The target was a DUF503 domain-containing protein from Poribacteria bacterium.

Target sequence: MVVGICTLYLVLPSGSSLKEKRQVVNSIRDRIKSRYNVSIAEVDNHNSIRQITIGIACVSNSLGHARKIMSNIIEFVGQNYIYETFDYEVEII

Starting nanobody, numbered sequentially along the chain: QVQLQESGGGLVQAGGSLRLSCAASGSIVSSYNTTWYRQAPGKQREWVATMLKDGSLNYASSVEGRFTLSRDNAKNTVYLQMNSLKPEDTAVYYCNLSRGGVGYWGQGTQVTVSS

In silico complex, binder last:
Amino acid sequence: MVVGICTLYLVLPSGSSLKEKRQVVNSIRDRIKSRYNVSIAEVDNHNSIRQITIGIACVSNSLGHARKIMSNIIEFVGQNYIYETFDYEVEII
Amino acid sequence: QVQLQESGGGLVQAGGSLRLSCAASGSIVSSYNTTWYRQAPGKQREWVATMLKDGSLNYASSVEGRFTLSRDNAKNTVYLQMNSLKPEDTAVYYCNLSRGGVGYWGQGTQVTVSS
């Protein structure tokens, strides 16, 4: 049994509002949850207007499957949102 | 502190190749994630590819199979090898070294692909 863990870090463009941040966070969470069998939540920077920190976890019996899920999520977010920066960390336990 | 210099851009015919370099000073590139972005005039900045500090790679679907990241720790440099270039790859390419979503930017290098 392996656990895949991904942390996504986004910084929204300057001039973004808290309402716009909330819309982005909700969109990421809802679209990822509908496509992948993962747990997902905003895990830090809740009071920041521009910084988004999202945690994602999955359970699998395969290191390759867990990594593929995380890669798919990372590529989906990287290509489908507007940001100043996009970064992430992946760990498989 | 950390200073980044992109290089290797230029004018190339469609189907050609270029290798971009992101050389860092003031810190070690392997301690950061390295991300390439590109921006064409009048368009939003586009994520191209990321190398995590552990060496794991992710690419945008528009460049996967054509672009390859690599790292030379001795030269403190990350490379973006761009093959099979298309006119739509024309943009200023930016290197970003980051950790936890906070990082450093280079000044950019122009890539122009003519048909």
């Amino acid at each position: 049994m392996v656990v895949g863990i991904c942390t996504l870090y986004l910084v929204l463009p300057s001039g973004s509002s808290l309402k716009e941040k909330r819309q982005v966070v909700n969109s990421i969470r809802d679209r990822i949850k509908s496509r992948y069998n993962v747990s997902i939540a905003e895990v830090d920077n809740h009071n920041s207007i521009r910084q988004i920190t999202i945690g994602i976890a999955c359970v699998s019996n395969s290191l390759g499957h867990a990594r593929k899920i995380m890669s798919n999520i990372i590529e989906f977010v990287g290509q489908n949102y507007i940001y100043e920066t996009f970064d992430y960390e992946v760990e498989i336990i | 502190q950390v200073q980044l210099q992109e290089s290797g851009g230029g004018l190339v015919q469609a189907g050609g190749s270029l290798r971009l370099s992101c050389a860092a000073s003031g810190s070690i590139v392997s301690s950061y994630n390295t991300t390439w972005y590109r921006q064409a005039p009048g368009k939003q900045r586009e994520w191209v590819a990321t190398m995590l500090k552990d060496g794991s790679l992710n690419y945008a679907s528009s460049v996967e199979g054509r672009f390859t990241l690599s790292r030379d720790n001795a030269k403190n440099t990350v490379y973006l090898q761009m093959n099979s270039l298309k006119p739509e790859d024309t943009a200023v390419y930016y290197c970003n070294l980051s950790r936890g979503g906070v990082g450093y930017w280079g000044q950019g290098t122009q890539v122009t692909v003519s048909s």

All structures and outcomes below were predicted by computation, and none was measured experimentally.

## Mutant 1: Tyr59Thr

The Tyr59Thr mutant's engagement with the target was predicted to intensify greatly, and it replaced the starting design as the incumbent. Both side chains at this CDR2 position only grazed target Glu75. Elsewhere, binder Tyr37 lost contact with target Tyr83, and binder Glu64 no longer lay near target Glu75. Relief of that charge repulsion may have helped, but the local contacts did not explain so large a gain.

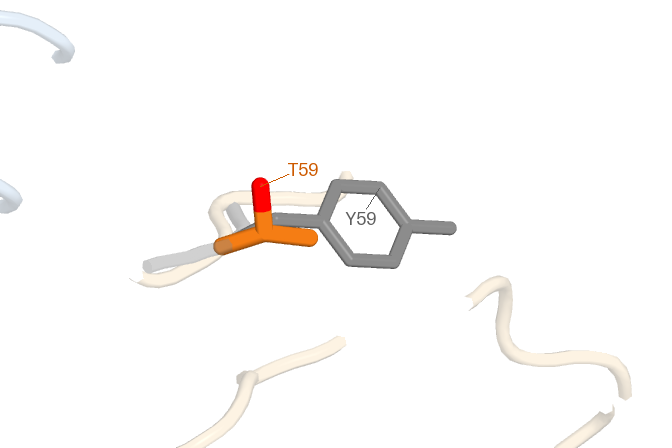
Tyr59Thr, with the old side chain gray and the new one orange; target residues, blue in other close-ups, were too distant to be drawn. Here and below, any dashes link polar atoms that lie close in one sampled model; the text counts only contacts that most of the models share.

## Mutant 2: Asn58Tyr

For Asn58Tyr, modelled binding was far weaker than the incumbent's. In CDR2, Asn58 had hydrogen-bonded to Ser71 and Glu75 on a target helix and to Tyr88 on a target strand. Tyrosine rested against target Ser71, Ile74, Tyr88 and Val90 but made none of those bonds, and binder Ala60 and Ser61 lost their hold on target Gln79. In this setting, ring packing apparently could not repay the lost polar contacts.

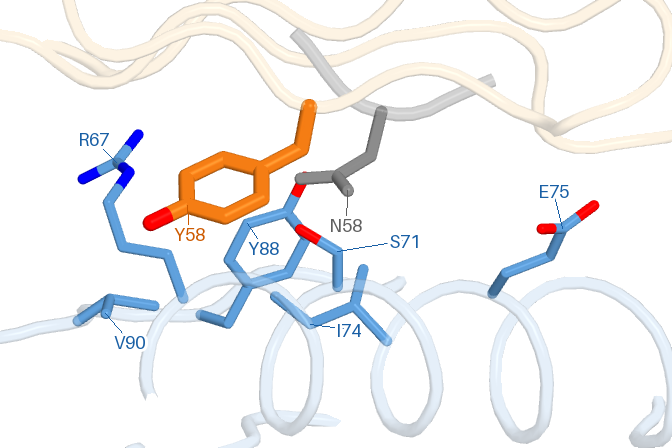
Asn58Tyr with target Ser71, Ile74, Glu75, Tyr88 and Val90.

## Mutant 3: Leu52His

Leu52His was predicted to render the nanobody far less potent at binding than the incumbent. Leu52, in CDR2, had lain against target Tyr88 and Val90. Histidine kept the Tyr88 contact but traded Val90 for a hydrogen bond to target Glu89, while binder Asn58 parted from target Glu75. This hydrophobic patch probably suited an aliphatic side chain better than a polar ring.

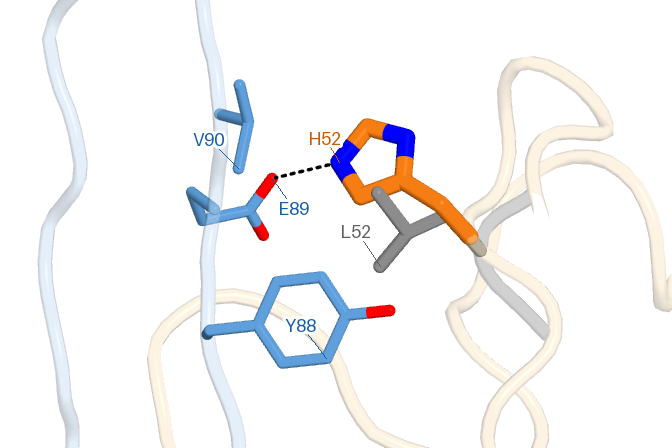
Leu52His with target Tyr88, Glu89 and Val90.

## Mutant 4: Thr50Val and Asp54Tyr

The mutant combining Thr50Val and Asp54Tyr, both in CDR2, was dropped, as it was computed to bind far worse. Valine, like threonine, sat against target Tyr88, and Tyr54 merely brushed target Val90 where aspartate had made no lasting contact. Binder Asn33 and Thr35 gained contacts with target Tyr88, but binder Trp47 lost target Phe86, and binder Asn58 lost its bond to target Ser71 and its packing with Ile74. Neither mutation could be blamed individually.

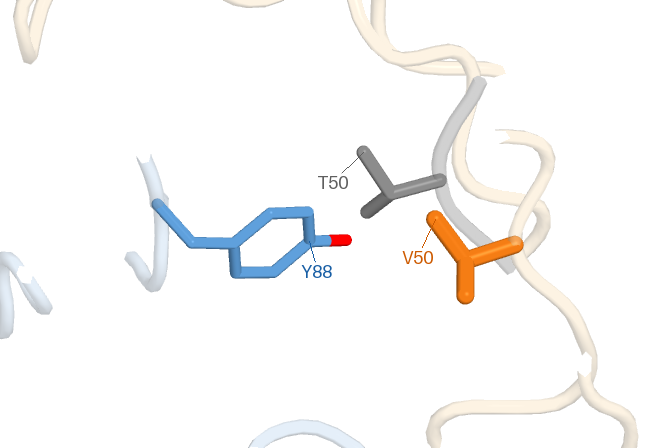
Thr50Val with target Tyr88.

## Mutant 5: Gly101Arg

The Gly101Arg mutant's engagement with the target was predicted to fade sharply. Gly101, in CDR3, had hydrogen-bonded through its backbone to target Asp87. The mutant could not be placed reliably on the target, so no contacts explained the loss. A long, charged side chain may have been hard to accommodate here.

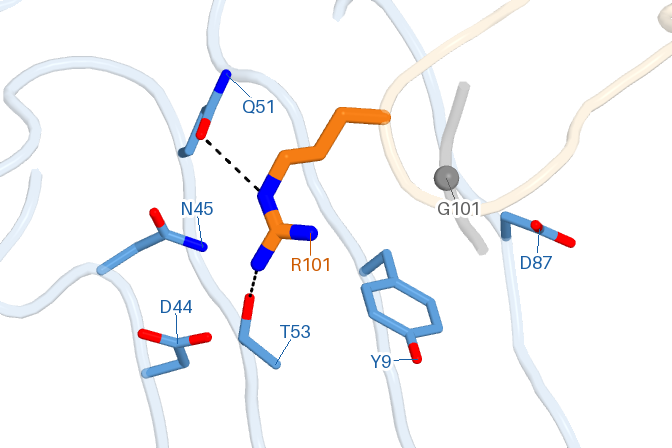
Gly101Arg with target Tyr9, Asp44, Asn45, Gln51, Thr53 and Asp87.

## Mutant 6: Ser98Arg

With Ser98Arg, computed binding was much weaker than the incumbent's. Ser98, in CDR3, had formed a hydrogen bond with target Asp87. Although arginine can pair with aspartate, no dependable binding arrangement emerged, perhaps because the site had room only for a small partner.

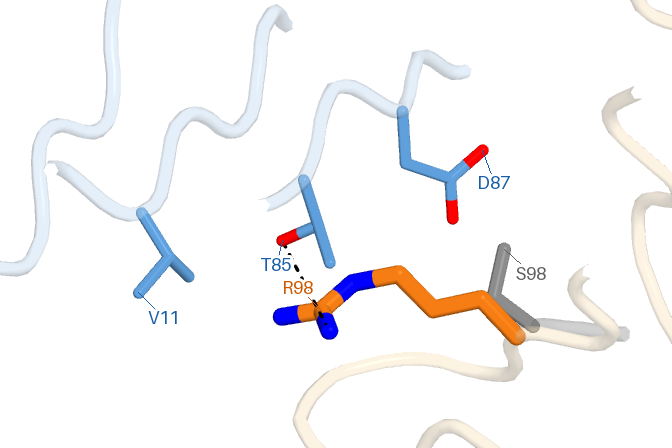
Ser98Arg with target Val11, Thr85 and Asp87.

## Mutant 7: Gly101Phe

Gly101Phe was predicted to make the nanobody a more potent binder, and it joined Tyr59Thr in the incumbent. In place of glycine's backbone bond to target Asp87, the ring settled against target Tyr9, Leu10, Val11, Asn45, Gln51 and Ile52. The nanobody also shifted: its Tyr37 and Trp47 lost contacts with target Phe86, and its Arg45 switched from the backbone of target Glu84 to that of Tyr83. Covering this additional, partly hydrophobic surface probably outweighed the losses.

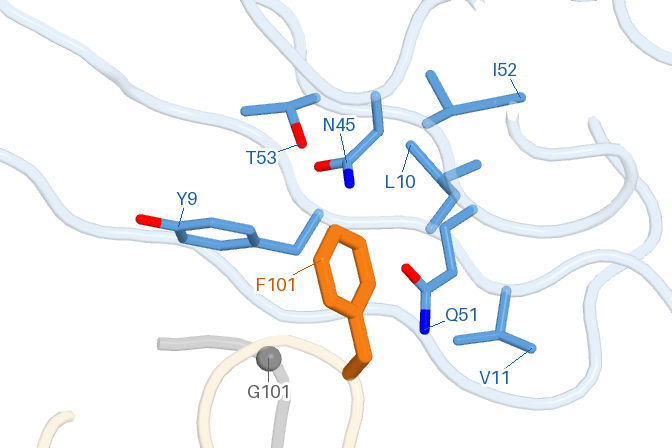
Gly101Phe with target Tyr9, Leu10, Val11, Asn45, Gln51 and Ile52.

## Mutant 8: Asn58Tyr and Thr59Tyr

The mutant pairing Asn58Tyr with the reversion Thr59Tyr was kept as the new incumbent, with better predicted binding. Tyr58 leaned on target Ser71, replacing asparagine's hydrogen bonds to target Ser71 and Tyr88, while position 59 still only skimmed target Glu75. Binder Thr35 gained a hydrogen bond to target Tyr88, and binder Trp47 exchanged packing against target Gln79 for the more hydrophobic Ile74 and Phe86.

Each tyrosine had been disfavored in an earlier comparison. The shift accompanying Phe101, the pairing of the tyrosines, or both may have changed their value, and neither mutation could be credited alone.

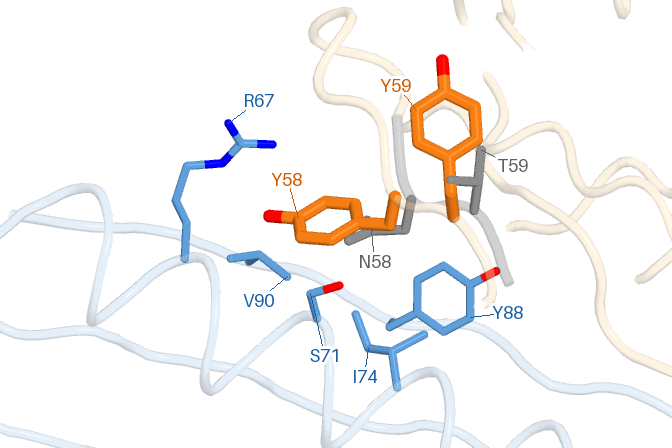
Asn58Tyr and Thr59Tyr with target Arg67, Ser71, Ile74, Tyr88 and Val90.

## Mutant 9: Phe101Thr

The Phe101Thr mutant's modelled engagement with the target fell steeply. Threonine still reached target Val11 and Gln51, but not Tyr9, Asn45 or Ile52, and binder Thr35 lost its bond to target Tyr88. The short side chain seemed unable to span the surface that the ring had covered.

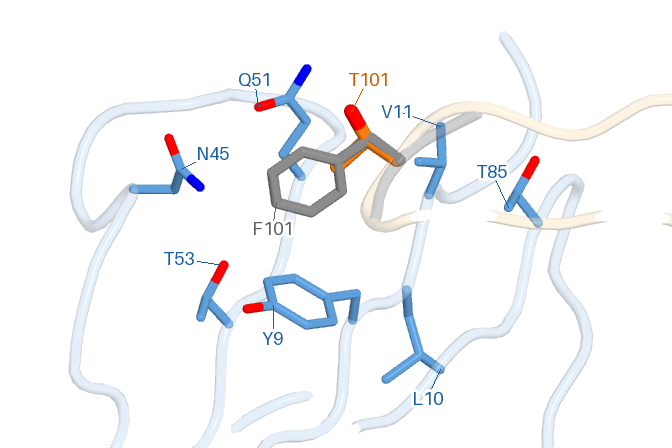
Phe101Thr with target Tyr9, Val11, Asn45 and Gln51.

## Mutant 10: Asn33Thr

For Asn33Thr, predicted binding was weaker than the incumbent's. Asn33, in CDR1, had hydrogen-bonded both to target Asp87 and to the backbone of target Tyr88, whereas threonine kept only the Asp87 bond. Binder Thr35 and Trp47 also lost their bonds to target Tyr88. The longer amide was probably better shaped to bridge these neighboring strand residues.

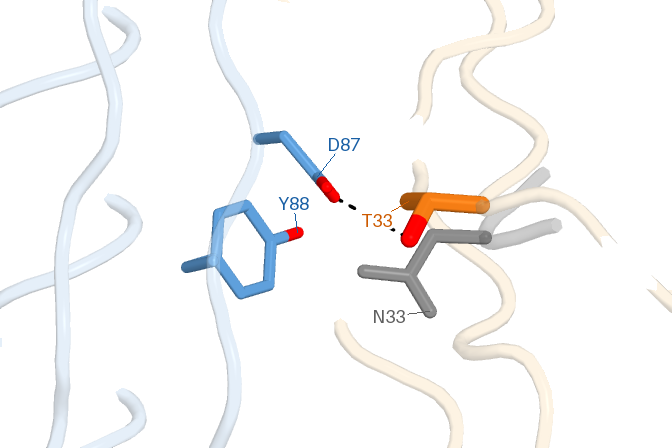
Asn33Thr with target Asp87 and Tyr88.

## Mutant 11: Phe101Tyr

Phe101Tyr was predicted to leave the nanobody about equally potent at binding, and the incumbent retained phenylalanine. Tyrosine preserved packing with target Tyr9, Val11 and Gln51, gave up packing with Asn45 and Ile52, and hydrogen-bonded to target Asn45 and Thr53. The shared aromatic ring appeared to matter most, with the hydroxyl bringing no net benefit.

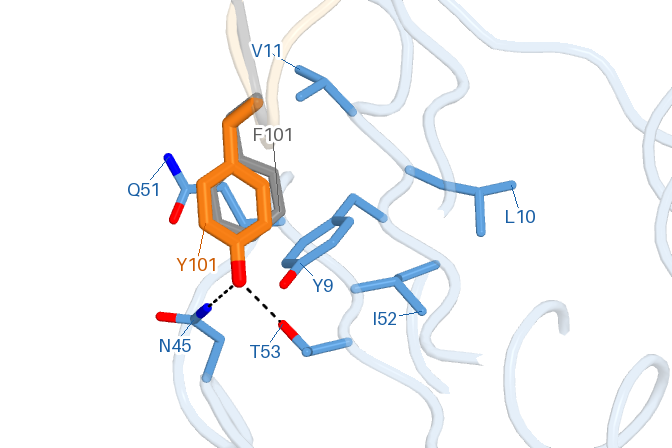
Phe101Tyr with target Tyr9, Val11, Asn45, Gln51, Ile52 and Thr53.

## Mutant 12: Tyr59Arg

The Tyr59Arg mutant was discarded, as it was expected to bind worse. Like tyrosine, arginine made only glancing contact with target Glu75, forming no salt bridge, and it also brushed target Ser71. Binder Tyr58 gained contact with target Ile74, while binder Trp47 lost target Phe86. That loss may have contributed, but contacts at position 59 itself explained little.

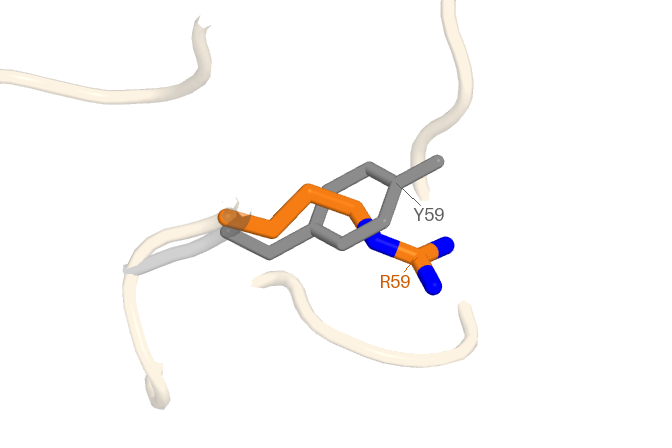
Tyr59Arg, with no target residue near enough to be drawn.

## Mutant 13: Tyr58Glu

The Tyr58Glu mutant's engagement with the target was predicted to fade. Glutamate stayed against target Ser71 and added a hydrogen bond to it. However, binder Thr35 lost its bond to target Tyr88, and the packing of binder Trp47 returned from target Ile74 and Phe86 to Gln79. This undid the contacts gained in mutant 8, suggesting that Tyr58 helped support them in this background.

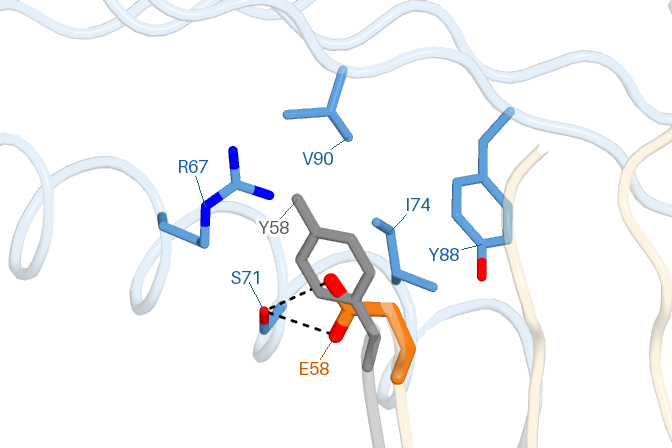
Tyr58Glu with target Arg67, Ser71, Ile74, Tyr88 and Val90.

## Mutant 14: Asn33Asp

With Asn33Asp, modelled binding was far weaker than the incumbent's, and no trustworthy complex was obtained. Aspartate resembles asparagine in shape but lacks its side-chain hydrogen-bond donor. It presumably turned the bond with target Asp87 into a repulsion between negative charges.

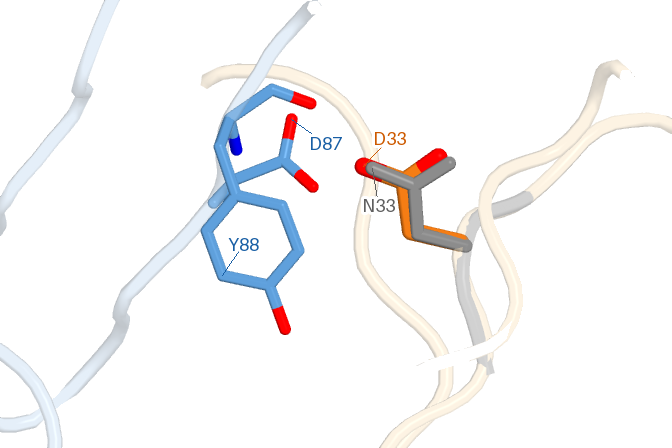
Asn33Asp, laid onto the incumbent's pose, with target Asp87 and Tyr88.

## Mutant 15: Val102Leu

Val102Leu left predicted binding potency about the same and was not carried forward. Both side chains at this CDR3 position scarcely reached target Thr85, so the extra carbon probably found little to bury against.

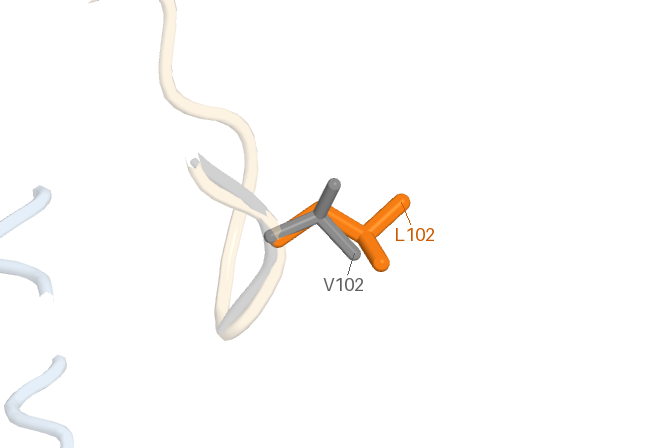
Val102Leu, with no target residue close enough to be shown.

## Mutant 16: Tyr58Gly

The Tyr58Gly mutant was dropped, with far worse computed binding. Removing the ring abolished its packing against target Ser71 and left the position without a consistent target partner. Glycine may also have made CDR2 more flexible.

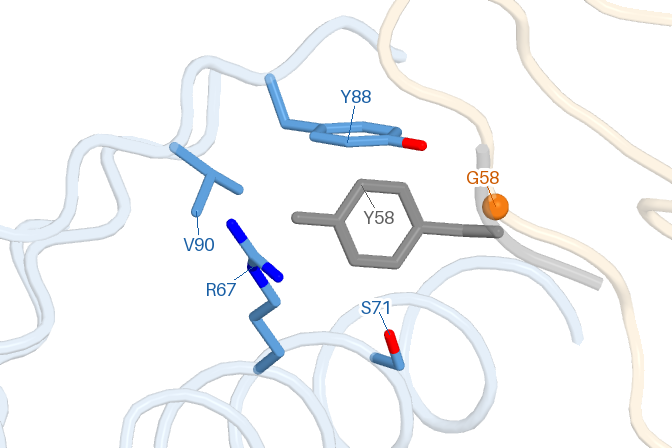
Tyr58Gly with target Arg67, Ser71, Tyr88 and Val90.

## Final design and target preferences

Mutant 8 was the best design overall and was predicted to bind far better than the starting nanobody. Because position 59 had reverted to tyrosine, it differed from the start only by Asn58Tyr and Gly101Phe.

Final sequence: QVQLQESGGGLVQAGGSLRLSCAASGSIVSSYNTTWYRQAPGKQREWVATMLKDGSLYYASSVEGRFTLSRDNAKNTVYLQMNSLKPEDTAVYYCNLSRGFVGYWGQGTQVTVSS

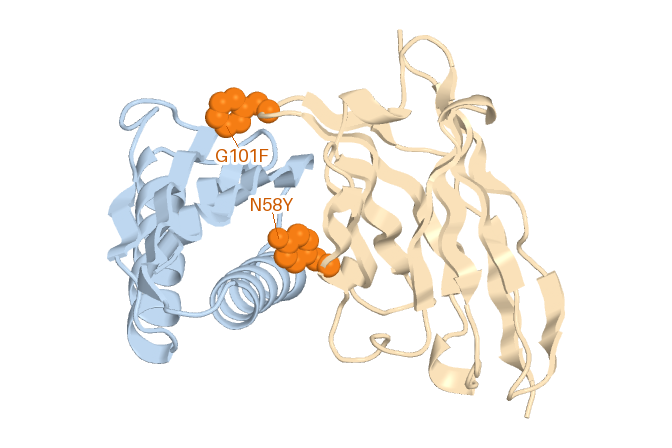
The final complex, with the target pale blue, the binder pale orange and the side chains changed by Asn58Tyr and Gly101Phe as orange spheres.

The predictions favored an aromatic ring, phenylalanine or tyrosine, at binder position 101 to cover the surface around target Tyr9, Val11 and Gln51. Opposite target Asp87 they favored compact, neutral hydrogen-bond donors, binder Asn33 and Ser98, and against target Tyr88 and Val90 the hydrophobic binder Leu52. Binder Thr35 and Thr50 hydrogen-bonded to target Tyr88. From the binder's framework, Trp47 spanned the target's helix and strand, Tyr37 and Arg45 held target Tyr83, and Ser61 bonded to target Glu75, although these framework positions were never varied.

Tyrosine at binder position 58 was favored only alongside Tyr59 and Phe101, where it surpassed glutamate and especially glycine, so these positions were best judged together. The predictions argued against aspartate or threonine at binder position 33, histidine at 52, arginine at 59, 98 or 101, a small side chain at 101, and the combination of Val50 with Tyr54.